# Designing a minibinder against Pentraxin-4

The target is the pentraxin (PTX) domain of human Pentraxin-4.

Target sequence: VGPTLVFPNASTRNVVFLSPGFVTALRALSFCSWVRTASGRLGTLLSYATEDNDNKLVLHGRDSLLPGSIHFVIGDPAFRELPLQLLLDGQWHHICVIWTSTQGRYWLHVDRRLVATGSRFREGYEIPPGGSLVLGQEQDSVGGGFDSSEAFVGSMSGLAIWDRALVPGEVANLAIGKEFPTGAILTLANAALAGGFVQGANCTC

Starting binder sequence: GLSEEEEEEVEEIFEELKEILANAVEEDLDEIVDIMNQIADVAGDDLDPLFDVEEYLAKNNLNFPMSDDLYNEIVEELMEIEEAQQ

Here is the predicted structure of the unmutated complex.
């Protein structure tokens, strides 16, 4: 399960580098985590940059207009906007953002239920390996270029990534701690974690 | 794409689906699956009507009084129907 990651303020020092990142190209992705924030802004949960594109995979809160959204990027300038509002109330919420290149399908699950879905988002695309995978900060260069105005302030727990699209039953089981889906390519227990973050004492998973 | 007649038929079936979803209980699952298969049968190779059902379920996720287990079962059955149509 791994540590609880705490990002106590918007400082650009509050960042987690995950290594190894993606070692093979991804035709599908499931990103799941417990998230808690009361900052009024989501900030950047996940940022993946490669030499040719700083925004190869991004989950970033867009809250300059009402209602706010999660800006879900796969290979900028391609993106989809996902609903945000239940996530900023200071309570723990379980989220999964899922994408597959097959028909370009994507899904957002919040607290065990499907809340958004769509198609034709980067159909046929593969997310390339070898980039810099970062939590809590947006990258304007590989491994850097952080801006405190885009930082996540809050906590993440139970974060894991798969290279396949989890099914609703798997997402639901994960959200209640019943059964961990097989084949995670990255977890907070298995990844090398670097950077300036505060580890929480207890796993909330 | 669907003909105008097929679009109208899907719309009618989809309204039937919305009606049963509003107060669905576990015993309704077989009927719900049958209705979703009817949409698939009319739509044929066009998966967009099934994706529209998925979007409807997602947008209204908090408005359904059904249990989380039933909700997720319905979504999974819909995804299985989509896969079978490919």
């Amino acid at each position: 399960v791994g540590p609880t990651l705490v990002f106590p303020n918007a400082s650009t020092r509050n960042v987690v580098f995950l290594s190894p990142g993606f070692v093979t190209a991804l035709r599908a992705l499931s990103f799941c985590s417990w998230v808690r924030t009361a900052s009024g802004r989501l900030g950047t949960l996940l940022s993946y940059a490669t030499e040719d594109n700083d925004n190869k995979l991004v989950l970033h809160g867009r809250d300059s207009l009402l209602p706010g959204s999660i800006h879900f990027v796969i290979g900028d300038p391609a993106f989809r906007e996902l609903p945000l509002q239940l996530l900023l109330d200071g309570q723990w919420h379980h989220i999964c953002v899922i994408w597959t290149s097959t028909q370009g399908r994507y899904w957002l699950h919040v607290d065990r239920r499907l809340v958004a879905t769509g198609s034709r988002f980067r159909e046929g695309y593969e997310i390339p390996p070898g980039g810099s995978l970062v939590l809590g900060q947006e990258q304007d260069s590989v491994g850097g270029g952080f801006d405190s105005s885009e930082a996540f302030v809050g906590s993440m727990s139970g974060l894991a990534i798969w290279d396949r699209a989890l099914v609703p039953g798997e997402v639901a089981n994960l959200a209640i701690g019943k059964e961990f889906p097989t084949g995670a390519i990255l977890t907070l227990a298995n990844a090398a974690l670097a950077g300036g973050f505060v580890q929480g004492a207890n796993c909330t998973c | 794409g669907l003909s105008e007649e097929e679009e109208e038929e899907v719309e009618e079936i989809f309204e039937e689906l919305k009606e049963i979803l509003a107060n669905a209980v576990e015993e309704d699952l077989d009927e719900i699956v049958d209705i979703m298969n009817q949409i698939a049968d009319v739509a044929g190779d066009d998966l967009d009507p099934l994706f529209d059902v998925e979007e409807y379920l997602a947008k209204n996720n908090l408005n359904f009084p059904m249990s989380d287990d039933l909700y997720n079962e319905i979504v999974e059955e819909l995804m299985e129907i989509e896969e079978a149509q490919q």

All structures described here, and all gains, losses and ties, are computational estimates rather than measurements.

1. Q: Would ordering E7L/Y71F give me a better predicted binder than the incumbent, the best design so far? A: No, a far worse one. In the starting design, binder Y71 rests against target R113 and L114 and hydrogen-bonds to the L114 backbone, while binder E7, in helix 1, has no stable target contact. The variant cannot be placed reliably on the target, so contacts do not reveal which change is responsible.

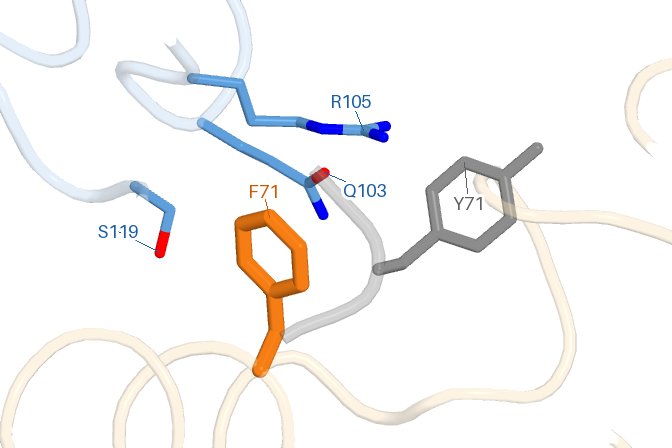
Y71F near target Q103, R105 and S119, with the incumbent overlaid on the variant's pose, the old side chain gray, the new one orange and target residues blue. Dashes in these pictures mark polar contacts in a single prediction; some don't hold up in repeat predictions, and the text doesn't count them.

2. Q: Relative to the incumbent, would Y71F/E83A be expected to raise or lower binding? A: Neither; it likely stays about the same, and the starting design remains. In binder helix 4, F71 loses the hydroxyl's hydrogen bond but still lies against target R113 and L114. Binder position 83 has no lasting contact either way. The ring alone appears sufficient, which casts suspicion on E7L in variant 1.

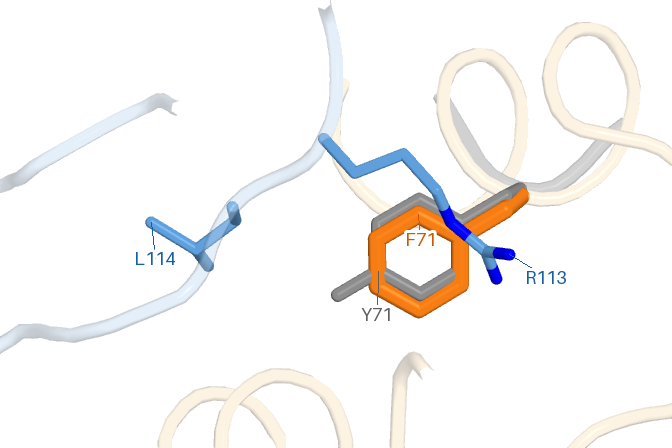
Y71F beside target R113 and L114.

3. Q: Will D68W/D69Y let the binder engage the target more strongly? A: No, far less strongly, by prediction. In binder helix 4, D68 forms salt bridges with target R112 and R113, and D69 with R112. The variant docks differently, with W68 against a target patch including L66, P67 and P83, and Y69 against target G118. Losing the acids that match those arginines probably removes an anchor for the original orientation.

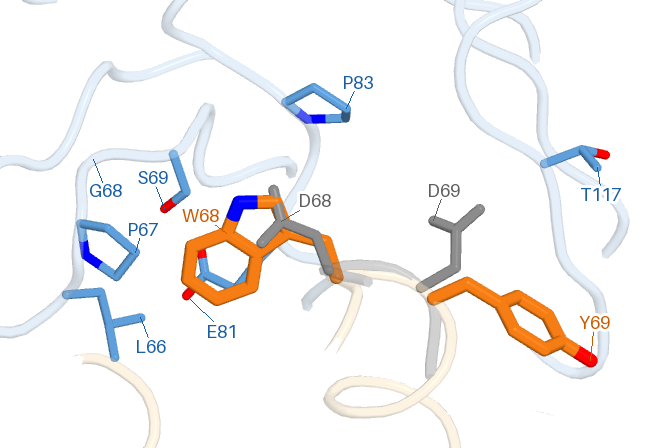
D68W/D69Y with target L66, P67, S69, E81 and P83, the incumbent overlaid on the variant's pose.

4. Q: Does L62Q/Y71F/E76D reduce predicted binding? A: No, it increases it greatly, and this variant becomes the incumbent. Binder L62, in helix 3, only grazes target L86 and R113, and Q62 has no consistent partner. Binder F71 stays against target R113 and L114 without its hydrogen bond. The shorter D76 loses target V167 but keeps P168 and the bond to the G169 backbone, while binder N72 loses its bond to the target R112 backbone. These contacts do not explain the gain.

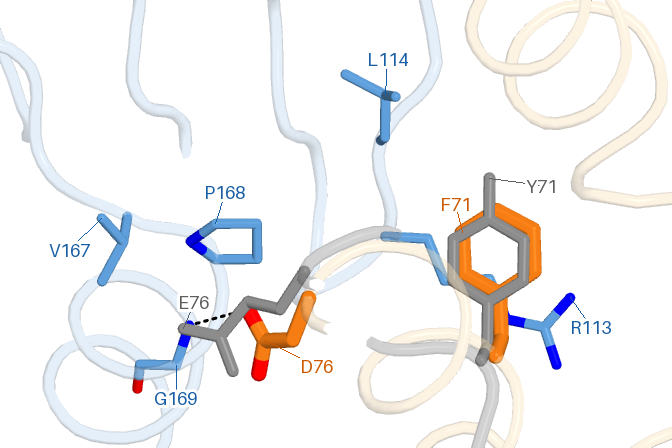
Y71F/E76D with target R113, L114, V167, P168 and G169.

5. Q: Claim: E19A/N61S is a better predicted binder than the incumbent. Agree or disagree? A: Agree, though only slightly; both changes carry forward. In binder helix 3, S61 keeps the backbone hydrogen bond to target R113, trades contact with V115 for R113, and adds a bond to the L114 backbone. Binder Q62 now meets target L86, while position 19 in helix 1 stays out of the interface. The small serine may fit this target strand more closely, though its effect is not isolated.

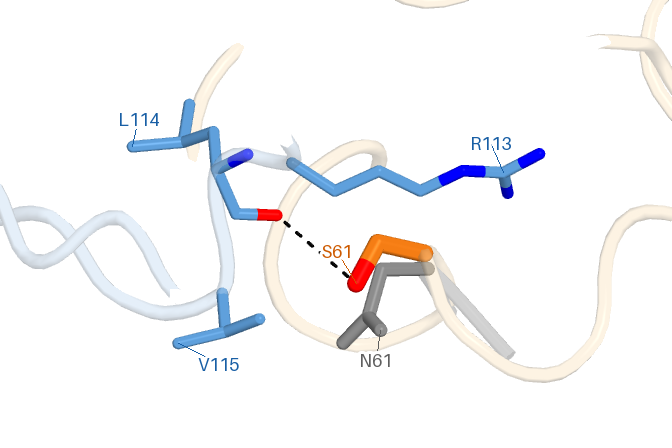
N61S beside target R113, L114 and V115.

6. Q: Would ordering F51Q/S61Y/D68W give me a better binder than I have now? A: No, it is predicted to be far worse. In the incumbent, F51 of helix 3 covers target Q103, R105 and S119, S61 bonds to target R113 and L114, and D68 pairs with target R112 and R113. No dependable binding pose emerges. Lost ring packing, added bulk and lost charge could each contribute.

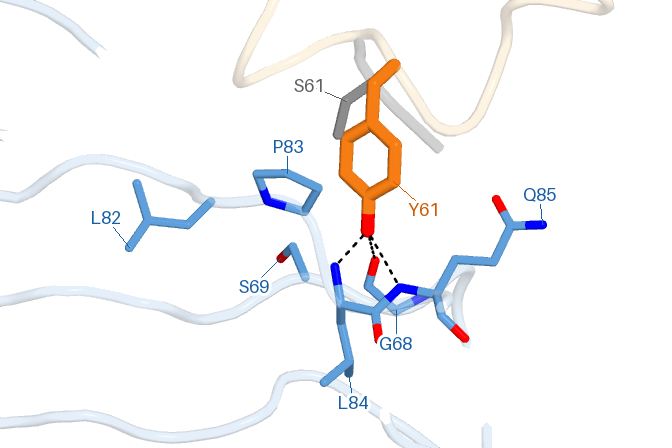
S61Y near target G68, S69 and L82 through Q85, with the incumbent overlaid on the variant's pose.

7. Q: Relative to the incumbent, would F51Q/D68R be expected to raise or lower binding? A: Lower it, most likely by a lot. The variant's placement is uncertain. Binder R68 puts a positive charge where aspartate pairs with target R112 and R113, so repulsion is plausible. Removing the binder's F51 ring from target Q103, R105 and S119 may also matter.

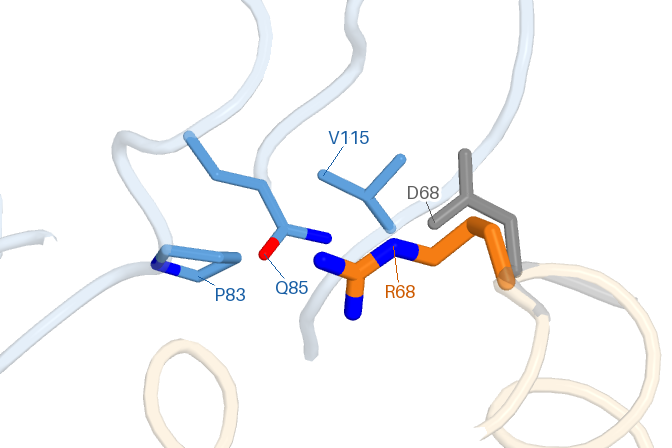
D68R near target P83, Q85 and V115, with the incumbent overlaid on the variant's pose.

8. Q: Will E54Y/Q86Y let the binder engage the target more strongly? A: No, slightly less strongly in the model. Binder E54, in helix 3, makes a salt bridge to target R105 and a hydrogen bond to W107; Y54 instead leans on target T117. At the binder's tail, Y86 firms up a faint contact with target Q103, and binder F64 gains a backbone bond to target R113. These additions may partly offset the lost polar contacts.

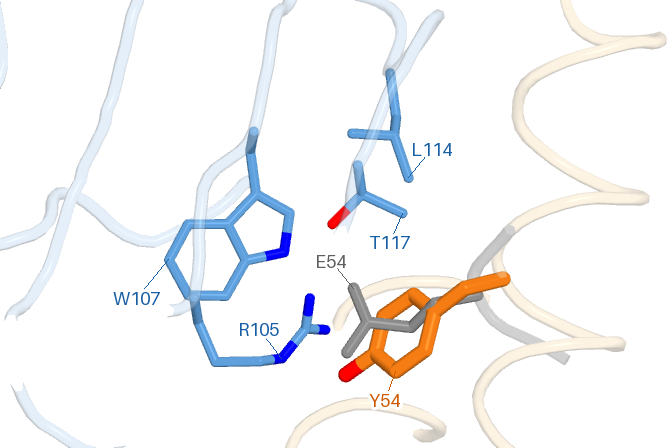
E54Y among target R105, W107, L114 and T117.

9. Q: Does E54L/L57I/S61Y reduce predicted binding? A: Yes, it reduces it. All three changes lie in binder helix 3. L54 exchanges the bonds to target R105 and W107 for packing against L114 and T117, and I57 loses a marginal contact with target L114. Y61 reaches target L86 and V115 and keeps the backbone bond to R113, but not the bond to L114. Binder V75 gains target L114, while binder Q62 loses target L86. The new packing apparently fails to repay the lost polar bonds.

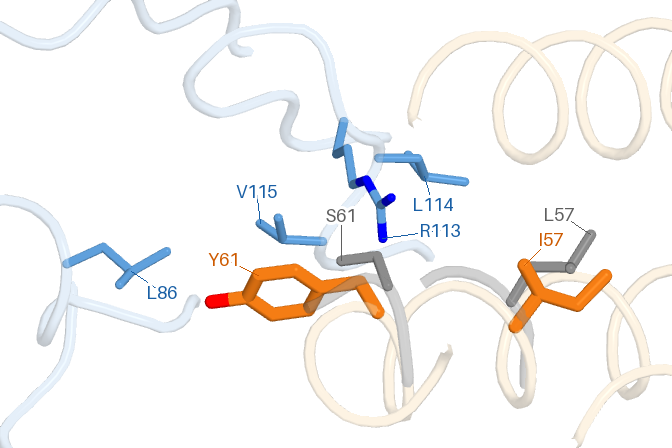
L57I/S61Y with target L86, R113, L114 and V115.

10. Q: Claim: A58V/N72W is a better binder than the incumbent. Agree or disagree? A: Disagree; its computed binding is far worse. Binder A58, in helix 3, nestles against target L114, V115 and A116, and in the current incumbent N72 of helix 4 again bonds to the target R112 backbone. Both replacements are larger, so crowding is a reasonable guess, but the variant's pose is too uncertain to confirm it.

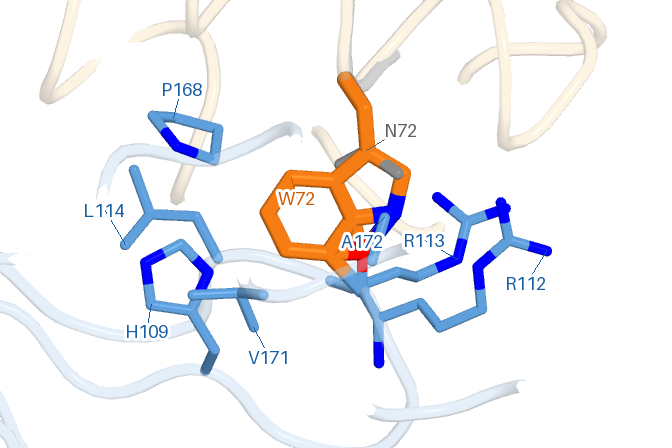
N72W with target H109, R112, R113, L114, P168, V171 and A172.

11. Q: Would ordering Q62R/D68Y/F71Y give me a better predicted binder than I have now? A: No, a far worse one. In the incumbent, Q62 touches target L86, D68 pairs with target R112 and R113, and F71 lies on R113 and L114. The variant has no trustworthy docked arrangement. Since the starting design accommodates Y71, the likelier problem is removing an acid and adding a base near the target's arginines.

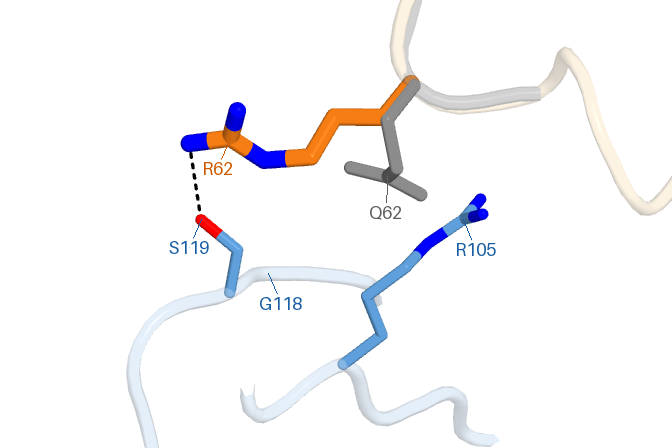
Q62R near target R105, G118 and S119, with the incumbent overlaid on the variant's pose.

12. Q: Relative to the incumbent, would E54W/L57M/N72Q be expected to raise or lower binding? A: Lower it sharply, most likely. Binder W54 cannot reproduce the glutamate's salt bridge to target R105, and Q72 lengthens a side chain that bonds to the target R112 backbone. Binder L57 only brushes target L114. With no reliable pose for the variant, the blame cannot be divided.

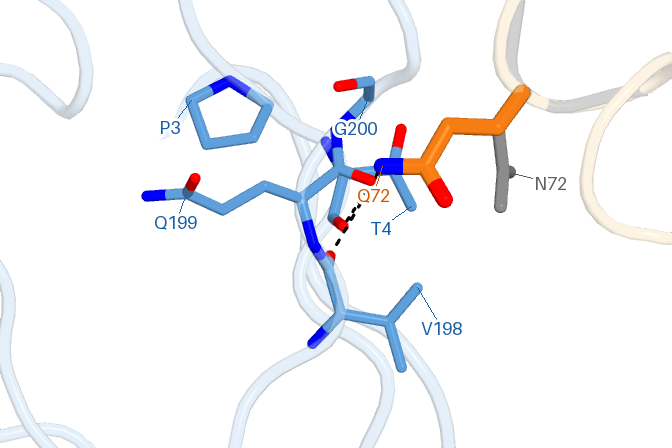
N72Q near target P3, T4, V198, Q199 and G200, with the incumbent overlaid on the variant's pose.

13. Q: Will F51S/S61W/D76S let the binder engage the target more strongly? A: No, predicted engagement is far weaker, and the pose is unresolved. The binder loses the ring that covers target Q103, R105 and S119, and gains a bulky one where serine bonds to target R113 and L114. Binder D76 only skims target P168 and G169 in the incumbent, so the other changes seem likelier causes.

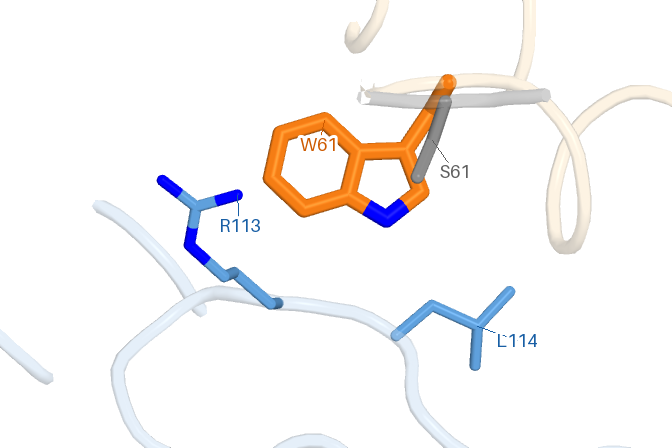
S61W near target R113 and L114, with the incumbent overlaid on the variant's pose.

14. Q: Does F71Y/D76E reduce predicted binding? A: No, binding holds about level, and the incumbent stays. Binder Y71 regains its bond to the target L114 backbone, and E76 meets target P168 and bonds to the G169 backbone. Binder E54 adds contacts with target L114 and T117, while S61 loses its bond to L114. Undoing these two changes from variant 4 makes little difference, which points indirectly to L62Q as the source of that gain.

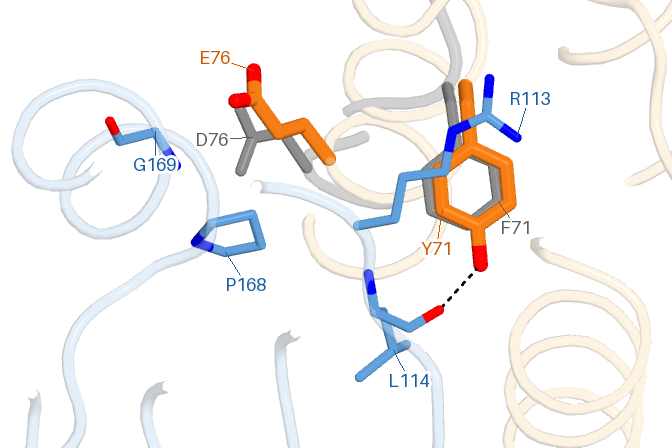
F71Y/D76E with target R113, L114, P168 and G169.

15. Q: Claim: F51Y/S61Q is a better binder than the incumbent. Agree or disagree? A: Disagree; it is modelled to bind far worse. Binder Y51 keeps target R105 and S119 but loses Q103. Q61 hydrogen-bonds to target R113 and touches V115, but gives up the backbone bonds involving R113 and L114. Binder M66 also loses its backbone bond to target R113, and Q62 leaves target L86. The longer glutamine may push the binder off this strand, although F51Y could share the blame.

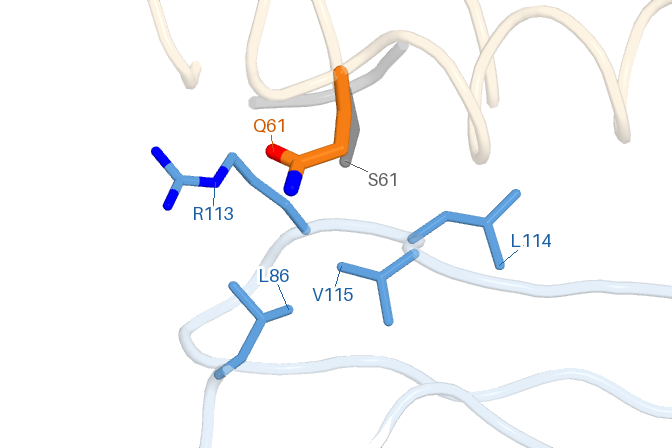
S61Q with target L86, R113, L114 and V115.

16. Q: Would ordering N23D/V75L give me a better predicted binder than I have now? A: Yes, a better one, and it becomes the incumbent. In binder helix 4, V75 contacts only target P168, whereas L75 spans P168 and L114. Binder F64 gains a backbone bond to target R113, and Q62 loses target L86. Binder position 23, in helix 1, has no persistent contact before or after, so leucine's longer hydrophobic reach is the likelier explanation.

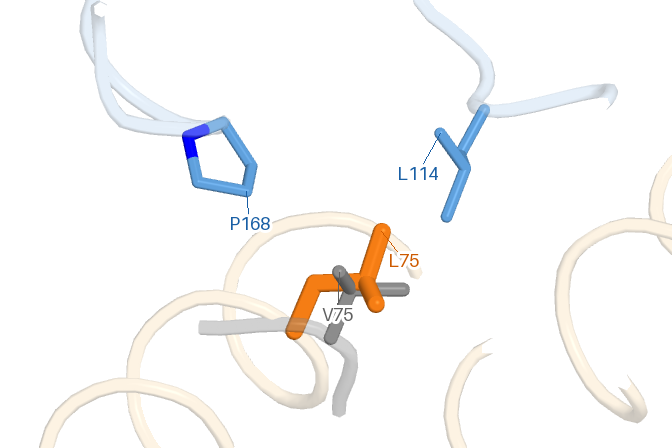
V75L beside target L114 and P168.

The best design overall is variant 16, which carries E19A/N23D/N61S/L62Q/Y71F/V75L/E76D and is predicted to bind far better than the start, with a confidently modelled interface.

Final binder sequence: GLSEEEEEEVEEIFEELKAILADAVEEDLDEIVDIMNQIADVAGDDLDPLFDVEEYLAKNSQNFPMSDDLFNEILDELMEIEEAQQ

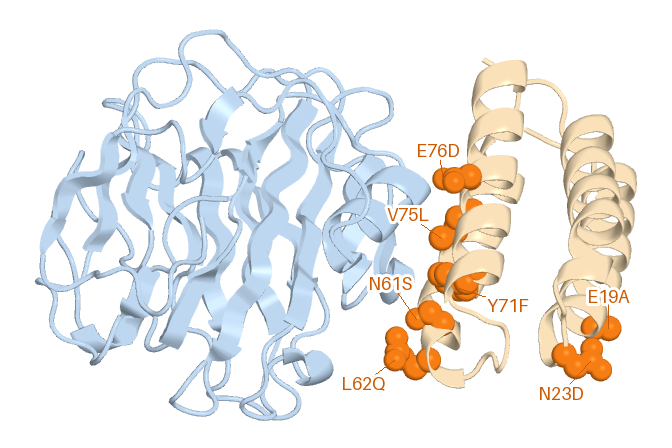
The final complex, with the target pale blue, the binder pale orange and side chains that differ from the start as orange spheres.

The predictions favor a binder that meets this target's arginines with acids: binder D48 for target R120, E54 for R105, and D68 and D69 for the R112 and R113 patch. They also favor nonpolar packing from helices 3 and 4: binder F51 on target Q103 and R105, a small A58 against L114 through A116, phenylalanine or tyrosine at 71 on R113 and L114, L75 across L114 and P168, and M79 on W107 and P168.

Hydrogen bonds complete the modelled interface, with binder S61, F64 and M66 holding target R113 through backbone bonds, N72 reaching target R112, and either acid at 76 reaching target G169. The predictions lean toward a small polar residue at binder position 61 and glutamine at 62, though contacts do not explain the latter. They disfavor replacing F51, removing the acids at 54, 68 and 69, or adding bulk at 58, 61 and 72, with the caution that each of these warnings comes from changes made in combination.